The binder covers an arginine-rich, positively charged face of the ribonuclease P protein component from an Actinomycetota bacterium. This surface is mostly helical, bordered by loops and strands.

Target sequence: MLARDQRLHPRSRVRSTIRHGRRVRSGPIVVHYVPDLARPRAAVVVGRGFGGAVQRHRRQRQVRHALADVWDRLPGGSYVVRALPADATYQELTHSLEAAVSRL

Starting minibinder: SEYYGYDFDERNLNFLRRVALIPSDDHERIAREMIAFARKLGFKDPDEMADYIEDQLDYLGESLFSEERGERFAERTLAVVKRLLQ

All structures and outcomes here are computed predictions, not measurements. Each step changes the working design, the best binder so far, and is compared with it.

Q: The binder's loop residue Tyr6 has no steady target contact. Is Y6E predicted to strengthen or weaken binding?

A: Neither; predicted binding stays about the same. Glu6 only grazes target Arg11, Arg15 and Arg48, apparently too loosely for its charge to help. Tyr6 stays.

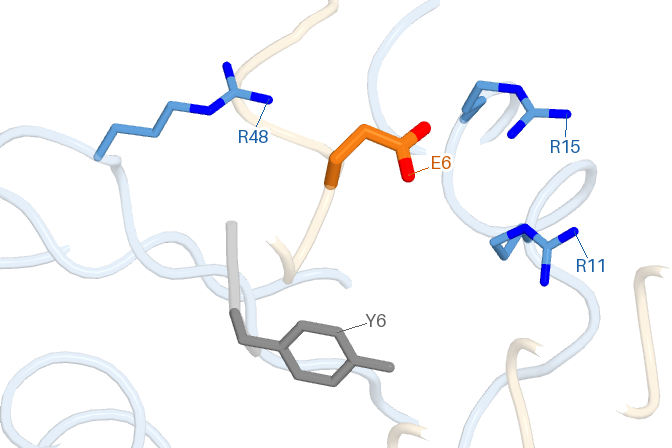
Y6E near Arg11, Arg15 and Arg48, with the old side chain gray, the new one orange and target residues blue. Each close-up shows one of several predicted models, with close polar atoms joined by dashes; the text goes by what most predictions agree on, which may be fewer bonds.

Q: Loop residue Tyr4 rests against target Arg11. Glu62, in helix 3, packs against target Pro10 and Arg11, hydrogen-bonds to Arg11's backbone and salt-bridges its side chain. How does Y4W/E62N affect binding?

A: It erodes predicted binding and is dropped. The binder shifts, Trp4 finds no steady partner, and Asn62 turns to target Arg4 and His9. Releasing Arg11 may be the cost, but neither change is isolated.

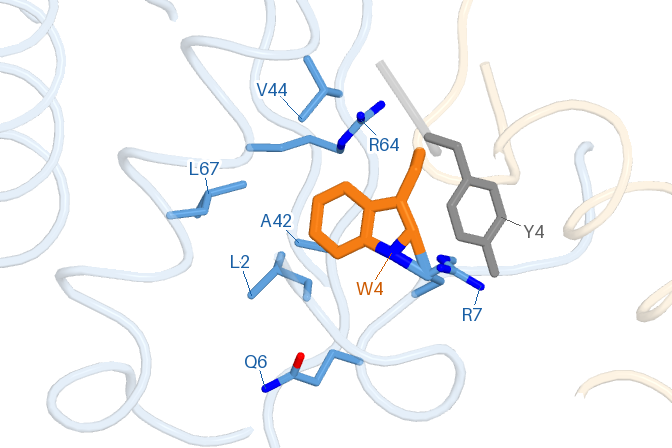
Y4W, with the old binder overlaid on the new pose, and target residues including Arg7, Val44 and Arg64.

Q: Asp55, in helix 3, forms salt bridges with target Arg7 and Arg64. How would a binder carrying D55N fare?

A: Likely on par with the working design, which stands. Neutral Asn55 merely brushes target His57 and Gln60, but binder Asp58 picks up Arg7, perhaps compensating.

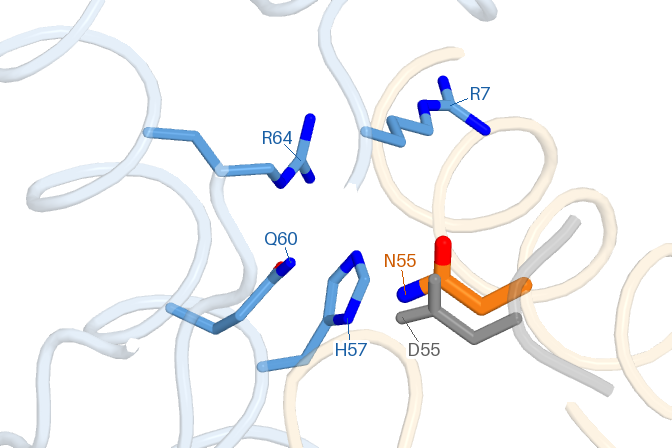
D55N with target Arg7, His57, Gln60 and Arg64.

Q: Tyr6 has no steady partner, while Glu62 holds target Pro10 and Arg11. Would you keep Y6V/E62N or drop it?

A: Drop it; predicted binding suffers. Val6 makes no lasting contact, Asn62 hydrogen-bonds to target Arg4, and the binder shifts, breaking Glu54's salt bridges to target Arg4 and Arg7. E62N is common to both weakened pairs, which casts suspicion on it.

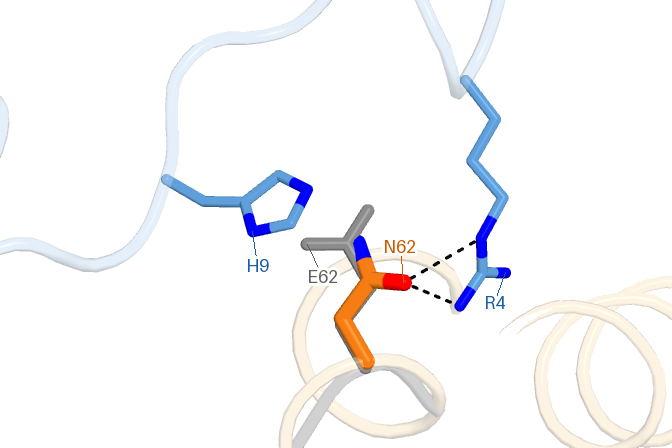
E62N, with the old binder overlaid on the new pose, beside target Arg4 and His9.

Q: Ala74, in helix 4, just reaches target Arg4. Should A74V strengthen or weaken binding?

A: It is predicted to strengthen it, and joins the working design. The larger valine packs against Arg4, plausibly filling space beside it. Binder Asp55 also gains a hydrogen bond to target His57, and Asp58 a salt bridge to target Arg7.

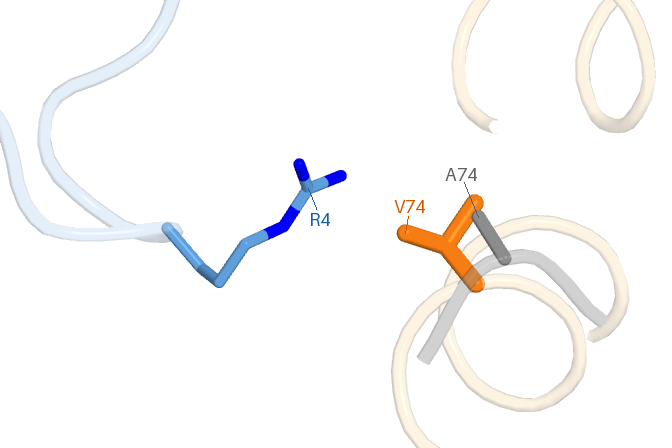
A74V beside target Arg4.

Q: Loop residue Asp7 now has a salt bridge and a backbone hydrogen bond with target Arg56, and Glu62 grips Pro10 and Arg11. What does D7Y/E62D do to binding?

A: It sharply erodes predicted binding and is discarded. The binder shifts, Tyr7 lies against target Val45, and Asp62 retains only Pro10. Binder Tyr59 also loses its backbone hydrogen bond to Arg11. Giving up Arg56 and loosening Arg11 could both contribute.

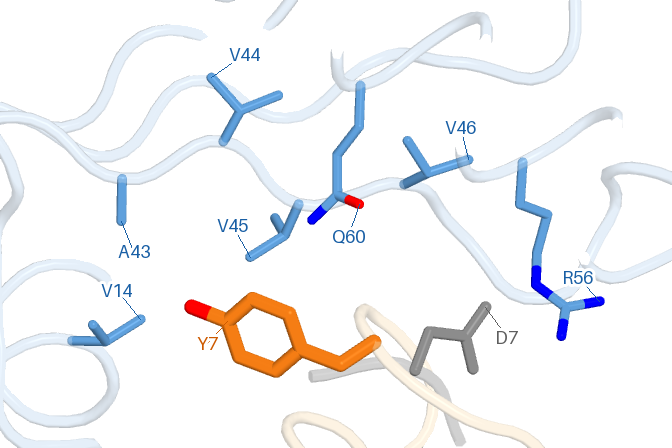
D7Y with target Val44, Val45, Val46 and Arg56.

Q: Glu54, in helix 3, pairs with the charges of target Arg4 and Arg7. How would the binder fare with E54F?

A: Likely far worse, so Glu54 stays. Phe54 packs against the same arginines but cannot balance their charge, and binder Asp58 loses its bridge to Arg7. Packing seems a poor substitute for an acid here.

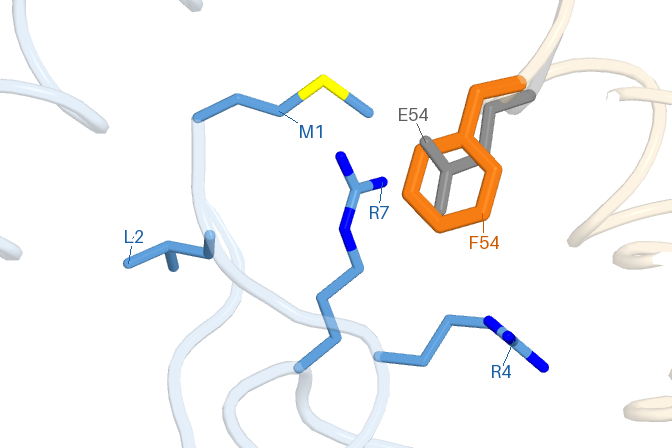
E54F with target Met1, Leu2, Arg4 and Arg7.

Q: Asp51, also in helix 3, touches target Met1 and salt-bridges Arg61. Is D51M one to keep or drop?

A: Drop it; modelled binding weakens. Binder Met51 lies against Arg61 without pairing with its charge, and the binder shifts. Its Glu48 picks up Arg61, but Glu54 loses target Arg7, suggesting that Asp51 helps seat the helix.

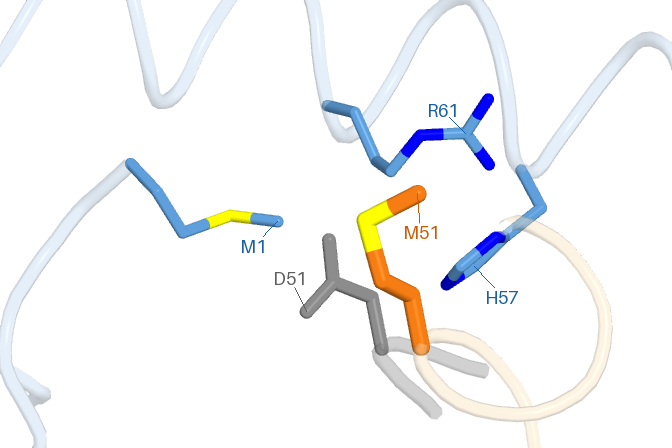
D51M with target Met1, His57 and Arg61.

Q: Glu62 meets target Pro10 and Arg11 through packing, a hydrogen bond and a salt bridge. Is E62Q predicted to strengthen or weaken binding?

A: Predicted to weaken it, so Glu62 remains. Similarly shaped Gln62 preserves the packing and the bond to Arg11's backbone but loses the salt bridge. This points to the charge itself, although binder Tyr6 and Tyr52 also lose contacts.

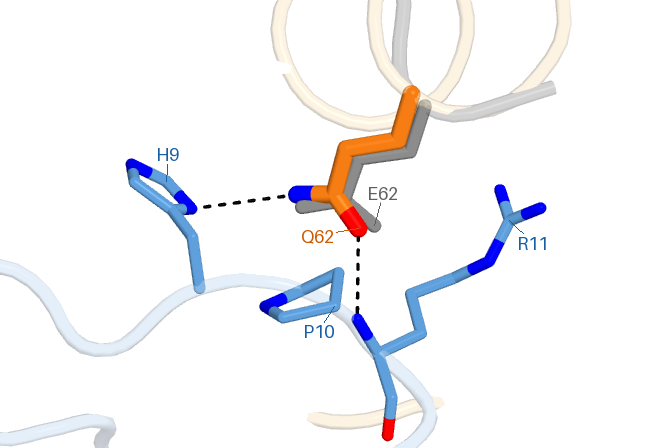
E62Q with target His9, Pro10 and Arg11.

Q: The binder's loop residue Phe43 covers target Ala53, Val54 and His57. How does F43H alter binding?

A: It reduces predicted binding and is set aside. His43 still meets Val54 and His57 but misses Ala53. A smaller, more polar ring probably suits this largely nonpolar patch less well.

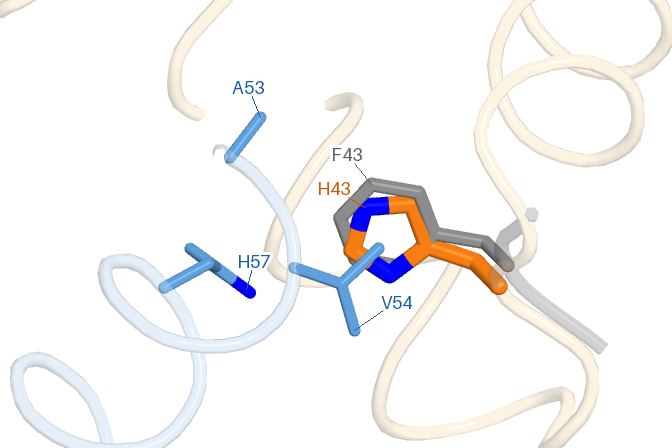
F43H with target Ala53, Val54 and His57.

Q: In the working design, Tyr6 leans on target Arg11 and Asp7 bonds with target Arg56. How would a binder with Y6E/D7N compare?

A: Likely better, and both changes carry forward. Glu6 only skims target Arg11 and Arg48, while Asn7 hydrogen-bonds to the backbone of target Val44 and Val46 and packs against Val45. An amide can donate and accept hydrogen bonds, which suits a strand edge. Asn7 is the likelier contributor, since Y6E alone made little difference, though in an earlier design.

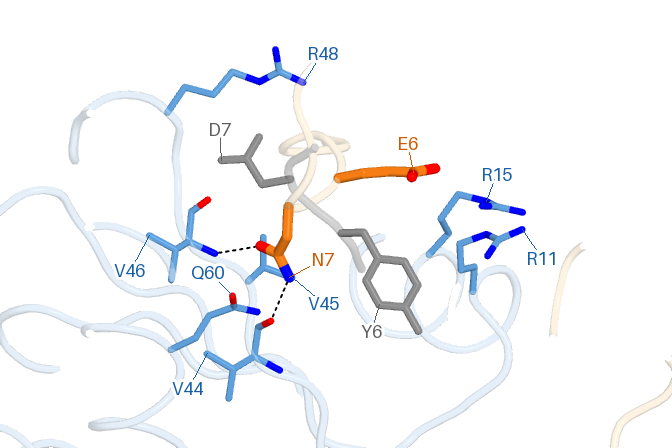
Y6E/D7N with target Arg11, Val44, Val45, Val46 and Arg48.

Q: Glu6 lightly touches target Arg11 and Arg48. Would you keep or drop E6R?

A: Either way; predicted binding hardly shifts, and Glu6 stays. Binder Arg6 sits near the like charge of target Arg82, while Tyr3 and Tyr4 gain packing on target Ile18 and Arg11, respectively. These effects may cancel, or position 6 may simply matter little.

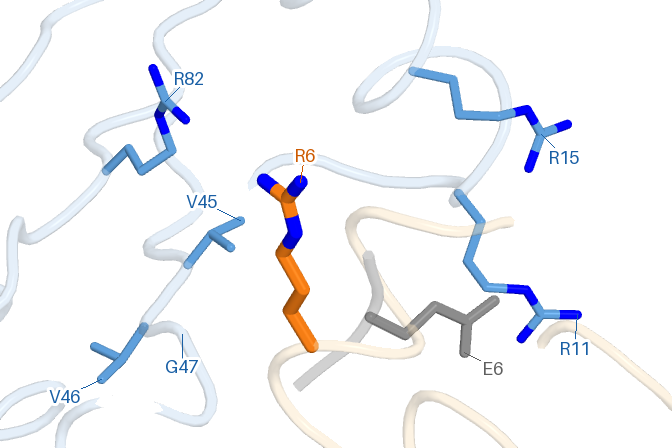
E6R with target Arg11, Arg15 and Arg82.

Q: Glu54 still salt-bridges target Arg4 and Arg7. Should E54I strengthen or weaken binding?

A: It is predicted to weaken it greatly and is dropped. Ile54 only packs against Arg4, and binder Asp58 again loses Arg7. An aromatic and a branched side chain both fare badly here, which suggests the missing charge is responsible.

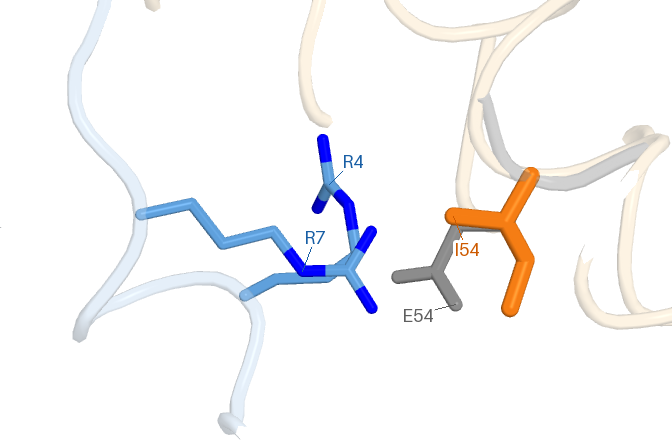
E54I with target Arg4 and Arg7.

Q: Glu10 and Asn12, in the binder's first helix, have no steady target contacts. What does E10R/N12E do to binding?

A: It boosts predicted binding, and both changes enter the working design. Glu12 forms a salt bridge with target Arg56, as does binder Asp9, which also packs against it. Arg10 has no steady target partner. Acids around Arg56 plausibly explain the gain, but neither change is tested alone.

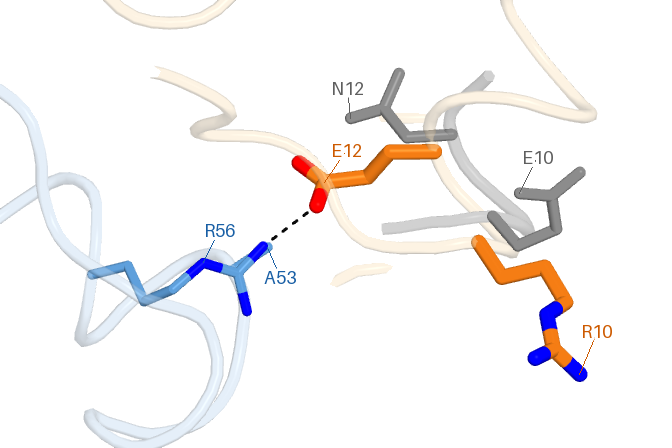
E10R/N12E with target Ala53 and Arg56.

Q: Asn7 bonds to the backbone of target Val44 and Val46, and Ser63, in helix 3, hydrogen-bonds to target Arg11. How would the binder fare with N7Y/S63Y?

A: Likely worse, so neither is kept. Tyr7 trades the backbone bonds for a hydrogen bond to target Arg64, and Tyr63 makes no steady contact. Either small polar residue may fit better than a bulky ring.

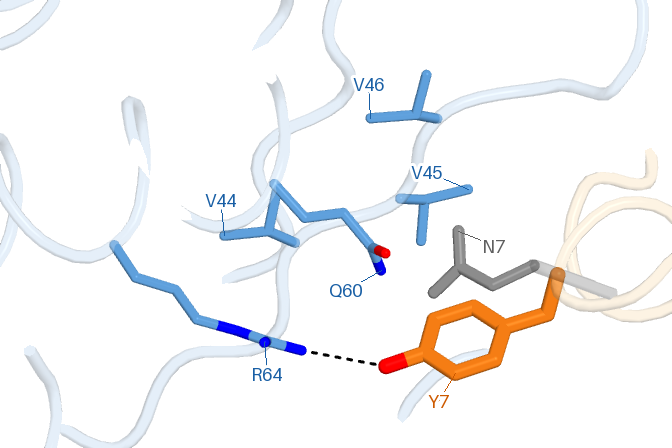
N7Y with target Val44, Val45, Val46, Gln60 and Arg64.

Q: Asn7 holds the backbone of target Val44 and Val46, and Glu62 holds Pro10 and Arg11. Would you keep N7Y/E62D or drop it?

A: Drop it; predicted binding suffers. Tyr7 packs against Val44 and Val45 and bonds to Val44's backbone, but loses Val46. Asp62 keeps its packing and hydrogen bond yet forms no salt bridge with Arg11, perhaps because it is too short. Either change could be responsible.

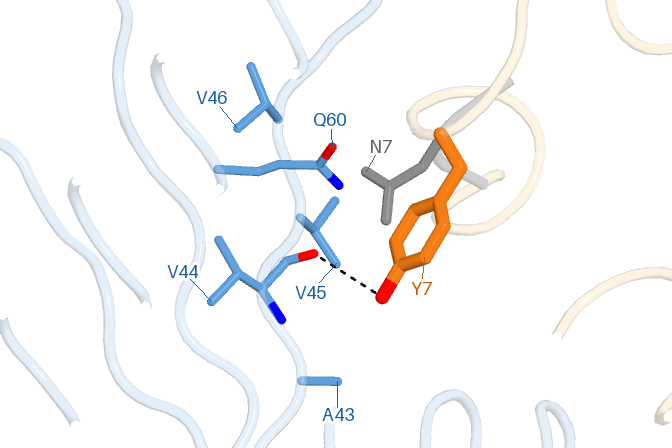
N7Y with target Ala43, Val44, Val45, Val46 and Gln60.

The best design overall carries Y6E/D7N/E10R/N12E/A74V. It is predicted to bind far better than the starting binder, with a confidently modelled interface.

Final sequence: SEYYGENFDRRELNFLRRVALIPSDDHERIAREMIAFARKLGFKDPDEMADYIEDQLDYLGESLFSEERGERFVERTLAVVKRLLQ

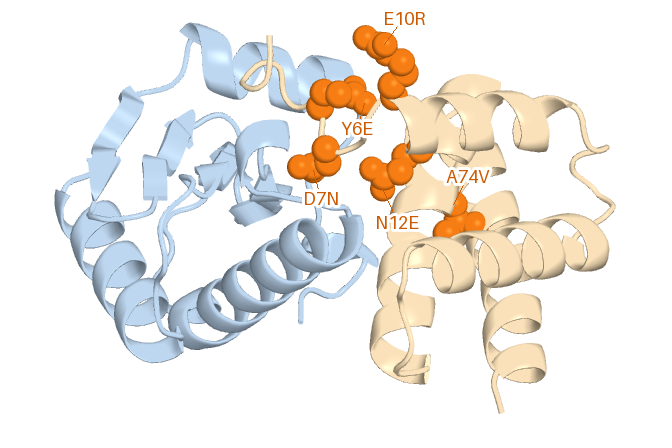
The final complex, with the target pale blue, the binder pale orange and side chains differing from the start as orange spheres.

The predictions favor acids on binder helix 3 facing the target's arginines: Glu54 for Arg4 and Arg7, Asp51 for Arg61, and Glu62 for Arg11, where both charge and length appear to matter. Binder Glu48, Asp58, Tyr59 and Ser63 add support, though their separate contributions are untested. Not every charge is essential, since position 55 tolerates asparagine, and position 6 accepts tyrosine, glutamate or arginine.

Around this core, the models favor Phe43 on the target's Ala53, Val54 and His57 patch, and valine at position 74 near target Arg4. With less certainty, they favor Asn7 against the backbone of target Val44 and Val46, and Asp9 and Glu12 around target Arg56. They argue against hydrophobic replacements at 51 or 54, neutralizing or shortening Glu62, and histidine at 43. Tyrosine at 7 is also suspect, though it is only tried alongside other changes.